The target is a putative pyridoxamine 5'-phosphate oxidase domain-containing protein from Microlunatus: MTAHDYWLAMSRGAKIVELDRAESLRLLAAKKVGRLAFVHDGAPTVMPMNFTLAGDRIVFRTLAHGSGARAVDNPVAFEVDDIDDFLEAGWSVVVNGTAELLTEEELNQLREHAPEPWAEGPRTLFIAIPMDQVSGRQLVPR

The starting design is an 80-residue helical minibinder: DDFEDFLEELFESDNPEIVILGKILLHFIWKTFKYFKELEEAMESGDDGEEAERIIKKMQAFFKKFEPRFQEQVKKIAAQ

Backbone model:
């Protein structure tokens, strides 16, 4: 994209552009931190989470006694973004799904491809969100 | 002109952080132009001064953001 093309884009005004699934998944793959949204004690709650993509699912871990564990078997959203306040531009991707606890077989497959050994420690849960419903949005500067 | 050529050079870089620097500069120039145009229109439409003051305050808030964002980007490029 040239400087002239960028100038013309700004001249046309700010807009929110819907991204297709392929572009949304590409943007997700470039990030390591997102935000889990779920209901806890009747109220919406949002928590930052380190995540990875495994197959067609978002995978993250949480402590078994932590509030994030309450998301298992419930509807959730997972949001990832990259927004520049000065440029007034960026993107956001939201995945909606039902949070699922990974099975032992799924965990073994994940460990086989992990770059580091599985740590022995506190009760840790691995949770997946199927990426069946993905909504990507791009903010173009005004 | 020399400045336009400089901006195009930034946008053509293979380094994404240098392209972002070009966007910062061009966005600053575009917003400055846009604010002055809005101010001109407010004065031509028989403005009572309140709209012009509102626009000037928005301009000042935006200009305050430019220097820190520009320096942050220069530091990112230098750290490579």
């Amino acid at each position: 994209m040239t400087a002239h093309d960028y100038w013309l884009a700004m001249s046309r005004g700010a807009k929110i552009v819907e991204l297709d699934r392929a572009e949304s998944l590409r943007l997700l793959a470039a990030k390591k931190v997102g935000r889990l949204a779920f209901v806890h004690d009747g109220a919406p709650t949002v928590m930052p989470m380190n995540f990875t993509l495994a197959g067609d699912r978002i995978v993250f871990r949480t402590l078994a006694h932590g509030s994030g564990a309450r998301a298992v078997d419930n509807p959730v959203a997972f949001e990832v973004d990259d927004i520049d306040d000065f440029l007034e531009a960026g993107w956001s991707v939201v995945v909606n799904g039902t949070a699922e606890l990974l099975t032992e077989e799924e965990l073994n497959q994940l460990r086989e491809h992990a770059p580091e050994p599985w740590a022995e420690g506190p009760r840790t849960l691995f949770i997946a969100i199927p990426m069946d419903q993905v909504s990507g949005r791009q903010l173009v500067p005004r | 002109d020399d400045f336009e050529d400089f901006l195009e050079e930034l946008f053509e870089s293979d380094n994404p952080e240098i392209v972002i620097l070009g966007k910062i500069l061009l966005h600053f120039i575009w917003k400055t132009f846009k604010y002055f145009k809005e101010l001109e229109e407010a004065m031509e439409s028989g403005d009572d001064g309140e709209e012009a003051e509102r626009i000037i305050k928005k301009m000042q808030a935006f200009f305050k953001k430019f220097e820190p964002r520009f320096q942050e980007q220069v530091k990112k490029i230098a750290a490579q």

The site has two main parts. A helical stretch near the target's N-terminus presents Ala3, Tyr6, Trp7 and Met10, while a target loop presents Phe86 and Leu87, flanked by acidic Asp84 and Glu88. The binder's first helix meets the N-terminal stretch, its third meets the loop, and its second spans both.

All structures and binding changes here are computed, not measured. Each mutant is built on and compared with the reference, the best design so far.

## Mutant 1

Does K65N make a stronger binder, a weaker one, or neither? Neither, by the prediction, so the reference stays. In the binder's third helix, Lys65 rests against target Phe86, which the shorter asparagine only grazes. This contact seems to contribute little.

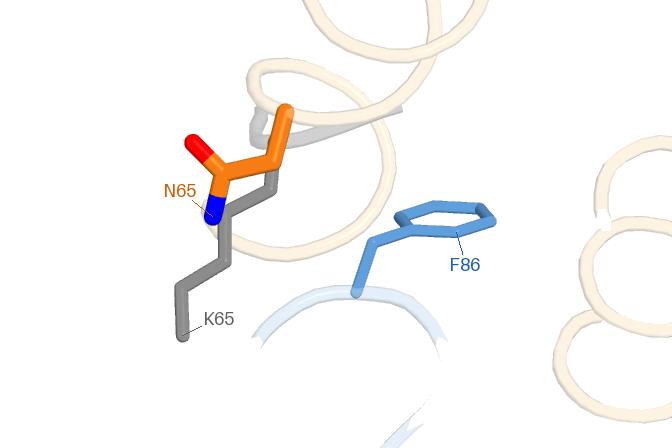
K65N beside target Phe86, with the old side chain gray, the new one orange and the target blue. Each close-up shows one of several predicted models, with close polar atoms joined by dashes; the text counts only contacts that most of the models share.

## Mutant 2

What would you anticipate from F11L with K31I? A predicted decline. In the first helix, Phe11 covers target Thr2, Ala3 and Tyr6, and leucine no longer reaches Tyr6. In the second, isoleucine cannot make Lys31's salt bridge to target Glu88. Either loss could be responsible, and neither mutation is kept.

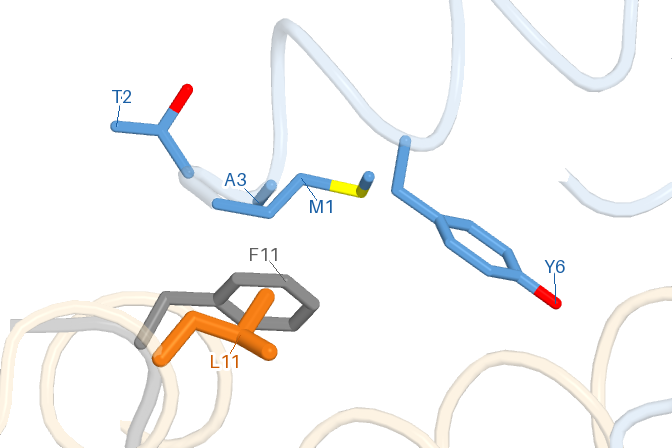
F11L with target Met1, Thr2, Ala3 and Tyr6.

## Mutant 3

Does F66V tend to improve or spoil binding? The model says it spoils it. Valine still touches target Phe86 from the third helix, but the binder's Lys23, Ile24 and His27 lose contacts with target Leu87, Phe86 and Met10, respectively. The larger ring may help seat the neighboring helix.

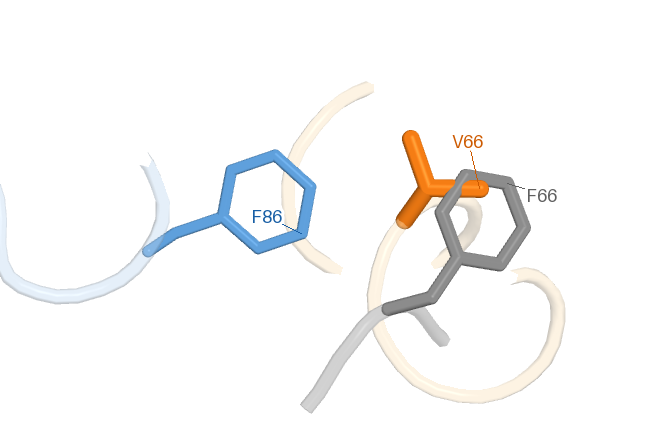
F66V beside target Phe86.

## Mutant 4

Does E8N with K23A weaken binding? Yes, it is predicted to. The binder's Glu8 lies against target Ala3 and hydrogen-bonds to its backbone, whereas asparagine hardly reaches it. Ala23 retains Lys23's contacts with target Tyr6 and Leu87, though with less surface to offer. The salt bridge to target Glu88 also disappears. Neither mutation can be singled out.

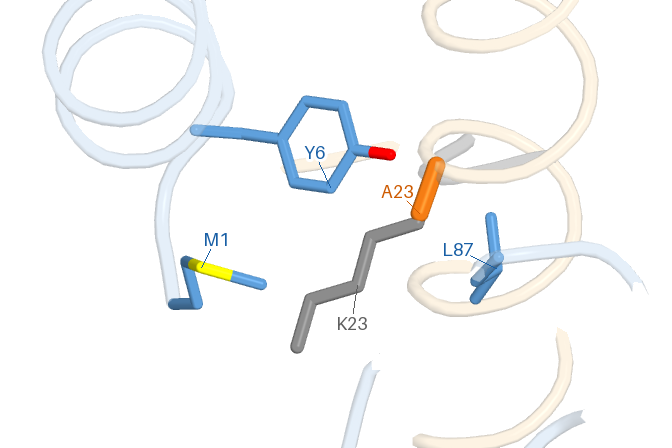
K23A with target Met1, Tyr6 and Leu87.

## Mutant 5

Would K23R with R69N be worth keeping? No, predicted binding falls sharply. In the reference, binder Lys23 touches target Tyr6 and Leu87, while binder Arg69 pairs with target Asp84 and leans on Phe86. Arginine adds bulk at 23 and asparagine removes charge at 69, but the mutant cannot be placed reliably, leaving the cause open.

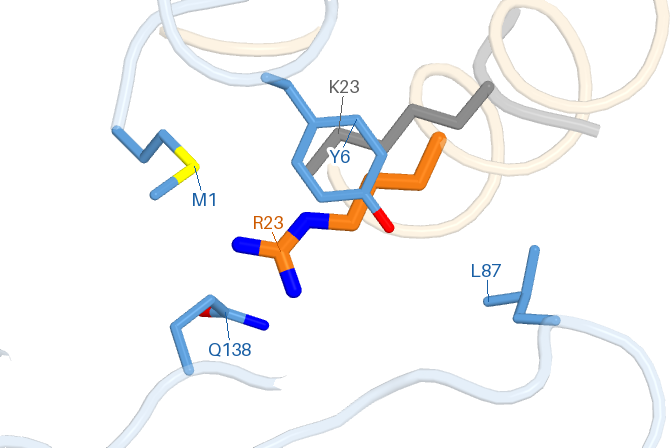
K23R with target Met1, Tyr6, Leu87 and Gln138.

## Mutant 6

Will E8K with F11W let the binder engage more strongly? No, less strongly, according to the model. Both positions face the target's N-terminal stretch around Ala3. Reversing a charge or enlarging a ring could upset that fit, although no dependable arrangement emerges to confirm either idea.

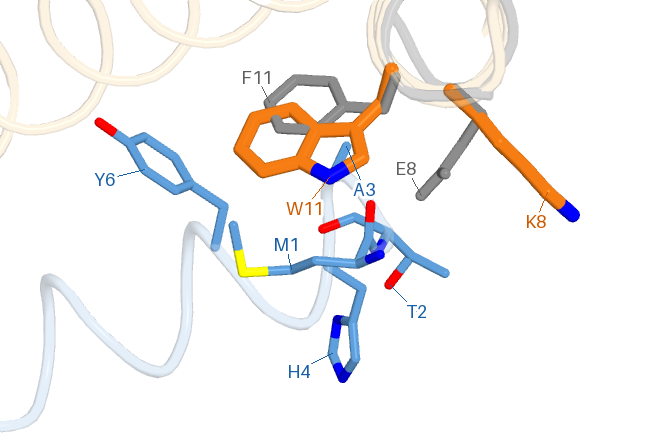
E8K and F11W laid onto the reference pose, near target Thr2, Ala3, His4 and Tyr6.

## Mutant 7

Where does F11Q belong: stronger, weaker or unchanged? Weaker, as computed, and with an uncertain binding position. This mutation stands alone, so it shows that the binder's Phe11 matters. Its flat, nonpolar ring probably covers target Thr2, Ala3 and Tyr6 better than a flexible polar amide can.

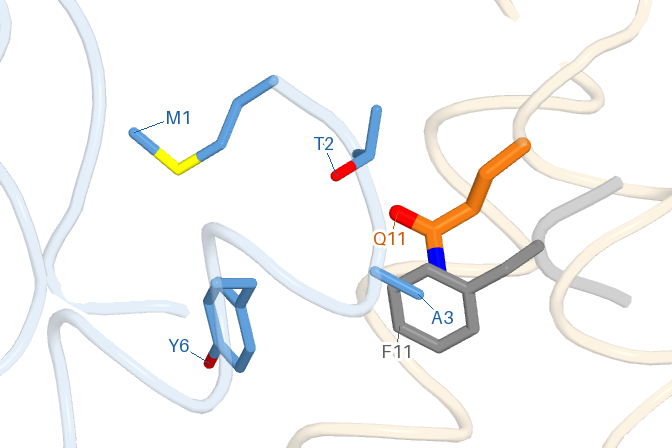
F11Q with target Met1, Thr2, Ala3 and Tyr6.

## Mutant 8

If you try I24L with I29L, what should you expect? Essentially no predicted change, so the reference stands. In the second helix, Leu24 keeps the contact with target Phe86 and adds Leu87, while Leu29 largely withdraws from target Trp7. Binder Lys23 gains a hydrogen bond to target Gln138, and binder His27 loses one to the Phe86 backbone. Gains and losses may cancel.

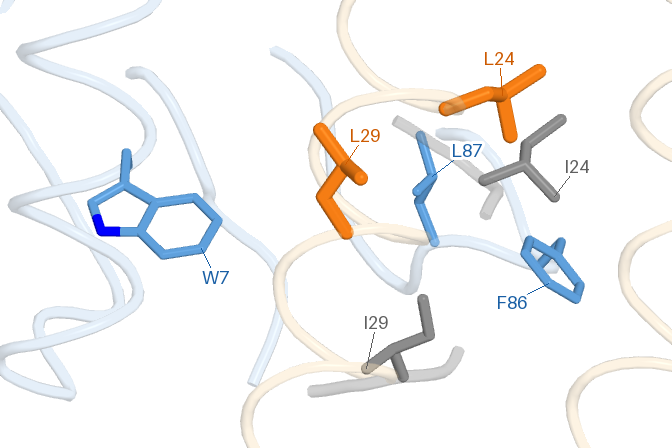
I24L and I29L with target Trp7, Phe86 and Leu87.

## Mutant 9

Is W30F with R69K likely to help or hurt? It hurts predicted binding, although both mutations preserve their contacts. Phe30 still meets target Trp7, Met10 and Ser11, and Lys69 still pairs with target Asp84. Nearby, binder residues 23, 24 and 27 lose some nonpolar contacts while new contacts form. The fit may have shifted, but the cause is unclear.

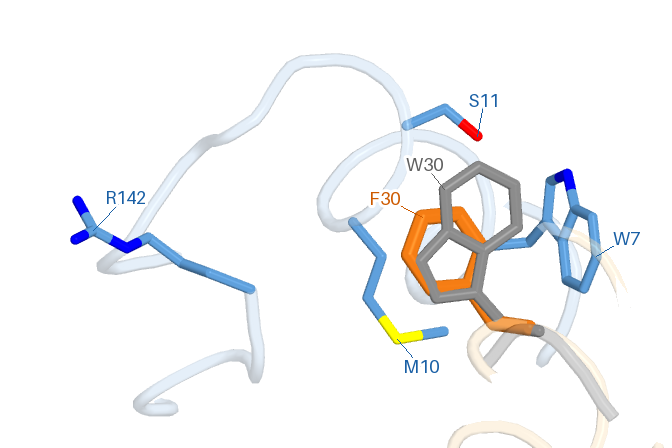
W30F with target Trp7, Met10, Ser11 and Arg142, the old binder laid onto the new pose.

## Mutant 10

Does E8A with F28Y weaken binding? Yes, in the model. Alanine gives up Glu8's hydrogen bond to the backbone of target Ala3. In the second helix, Phe28 only brushes target Phe86, and tyrosine finds no lasting partner. The lost hydrogen bond is a plausible cause, but it is not tested separately.

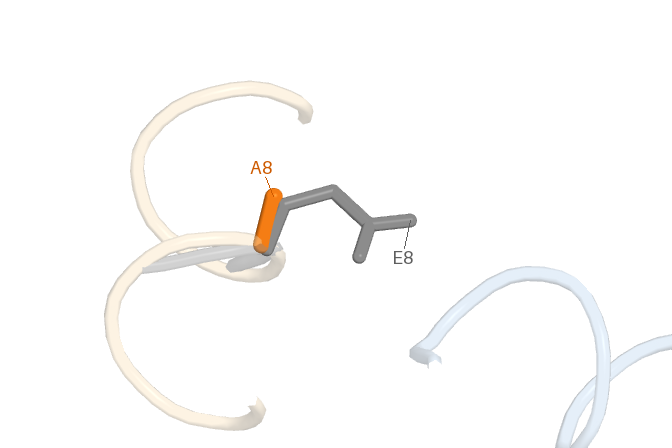
E8A, the old binder laid onto the new pose, with no target residue close enough to draw.

## Mutant 11

If F62L is adopted, is it worth keeping? Yes, predicted binding improves, and this mutant becomes the reference. Leucine maintains the third helix's contact with target Phe86, and binder His27 gains a hydrogen bond to target Tyr6. A smaller side chain that is still hydrophobic may let the helices settle more comfortably around the loop.

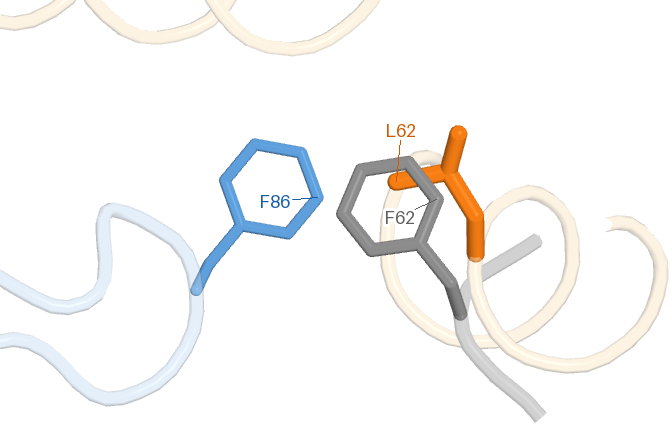
F62L beside target Phe86.

## Mutant 12

Will H27F with R69G strengthen the binder's hold? Yes, the model expects so, and both join F62L in the reference. Phe27 gives up histidine's hydrogen bonds but keeps target Met10, Phe86 and Leu87 and adds Pro141, a nonpolar setting that should suit it. Gly69 loses the salt bridge to target Asp84.

Elsewhere, binder Pro16 reaches target Leu27 and Ala30, and binder Glu17 pairs with target Lys31, while the salt bridge to target Glu88 goes. The credit belongs to the two mutations together.

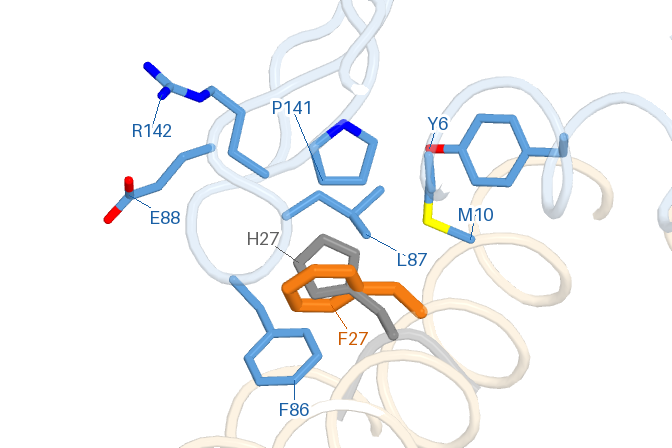
H27F with target Tyr6, Met10, Phe86, Leu87 and Pro141.

## Mutant 13

Is the E8Q mutant stronger, weaker or unchanged? Unchanged, by the prediction, and it is not adopted. Glutamine makes less contact with target Ala3 but preserves the backbone hydrogen bond. Reach and hydrogen bonding therefore seem more useful than negative charge here, consistent with the declines of mutants carrying Asn, Ala or Lys at this position.

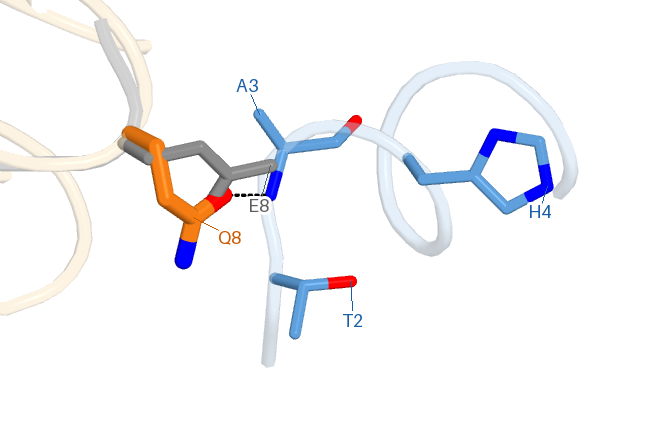
E8Q with target Thr2, Ala3 and His4.

## Mutant 14

What outcome would you anticipate for F33Q? A large predicted decline. Phe33, in the binder's second helix, rests against target Trp7, and with glutamine the model finds no convincing complex. Losing a nonpolar partner for the tryptophan is a likely reason, though the ring may also support the binder's own fold.

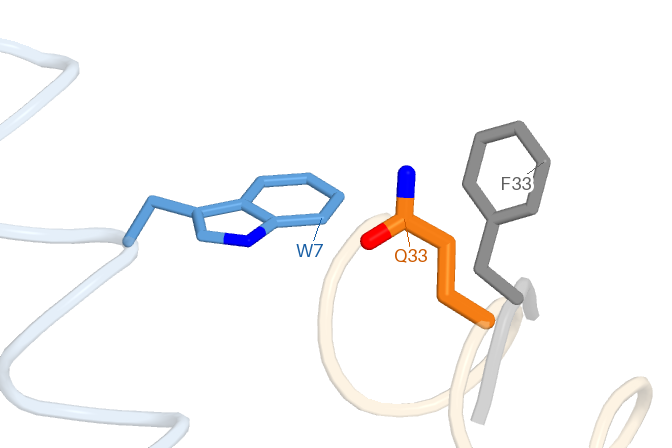
F33Q laid onto the reference pose, beside target Trp7.

## Mutant 15

Does W30R with K65E improve or spoil binding? It spoils predicted binding badly, leaving no trustworthy placement. The binder's Trp30 covers target Trp7 and Met10 and hydrogen-bonds to Ser11, so arginine puts a charge on a largely nonpolar patch. That seems the likelier cause, since K65N was tolerated, but Glu65 near the target's acidic loop could also contribute.

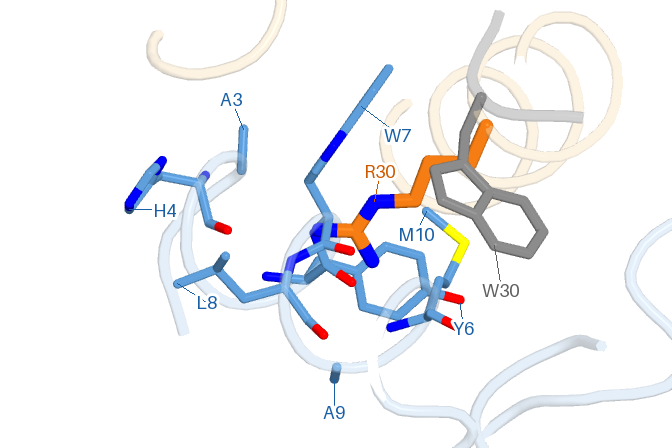
W30R laid onto the reference pose, with target residues including Tyr6, Trp7 and Met10.

## Mutant 16

Does L26F with F27S weaken binding? Yes, greatly, in a prediction that leaves the new contacts uncertain. The binder's Leu26 nestles among target Ala3, Tyr6, Trp7 and Met10, where phenylalanine may be too bulky. Serine removes the ring that links target Met10 to the Phe86 loop. Either could disrupt the center of the interface.

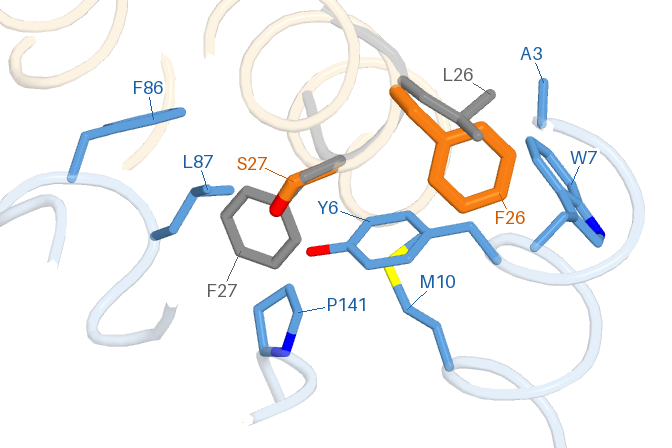
L26F and F27S laid onto the reference pose, with target residues including Tyr6, Trp7, Met10 and Phe86.

## Mutant 17

Would I20V with I24R be worth adopting? No, computed binding drops steeply. In the second helix, Val20 loses isoleucine's contacts with target Asp82 and Asp84. Arg24 forms a salt bridge with Asp84 and still touches Phe86, but lets go of Leu87. The binder's Pro16 and Glu17 also lose their partners. The added charge pairing apparently cannot make up for the lost fit.

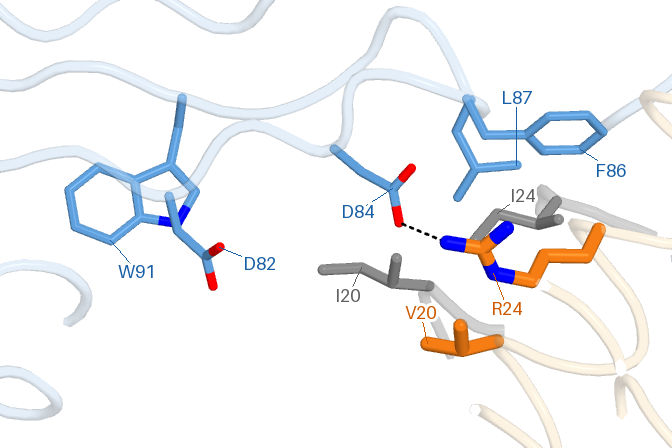
I20V and I24R with target Asp82, Asp84, Phe86, Leu87 and Trp91.

## The resulting design

The best design is mutant 12, which carries H27F, F62L and R69G and is predicted to bind far better than the start: DDFEDFLEELFESDNPEIVILGKILLFFIWKTFKYFKELEEAMESGDDGEEAERIIKKMQALFKKFEPGFQEQVKKIAAQ

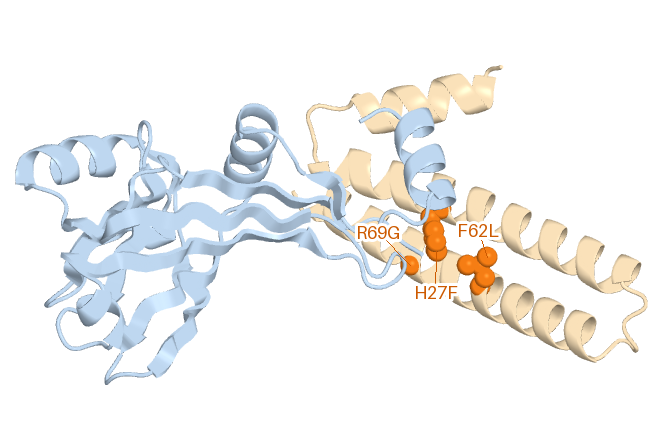
The final complex, with the target pale blue, the binder pale orange and the changed side chains as orange spheres.

## What this target wants

The predictions favor a nonpolar face spanning both parts of the site. Against the target's N-terminal stretch, they favor the binder's Phe11 and Phe33, each supported by a single mutation, along with Leu26 and Trp30, which were changed only in pairs. Binder position 8 appears to need a long polar side chain, Glu or Gln, to reach the backbone of target Ala3.

Around target Phe86, size matters position by position: leucine is preferred to phenylalanine at binder position 62, but phenylalanine to valine at 66. Isoleucine at 20, isoleucine or leucine at 24, and phenylalanine at 27 paired with glycine at 69 complete the favored surface. Position 65 tolerates asparagine.

The predictions argue against placing polar or charged side chains on this nonpolar face, or trading close packing for a salt bridge. The best design does without the original salt bridges to target Asp84 and Glu88.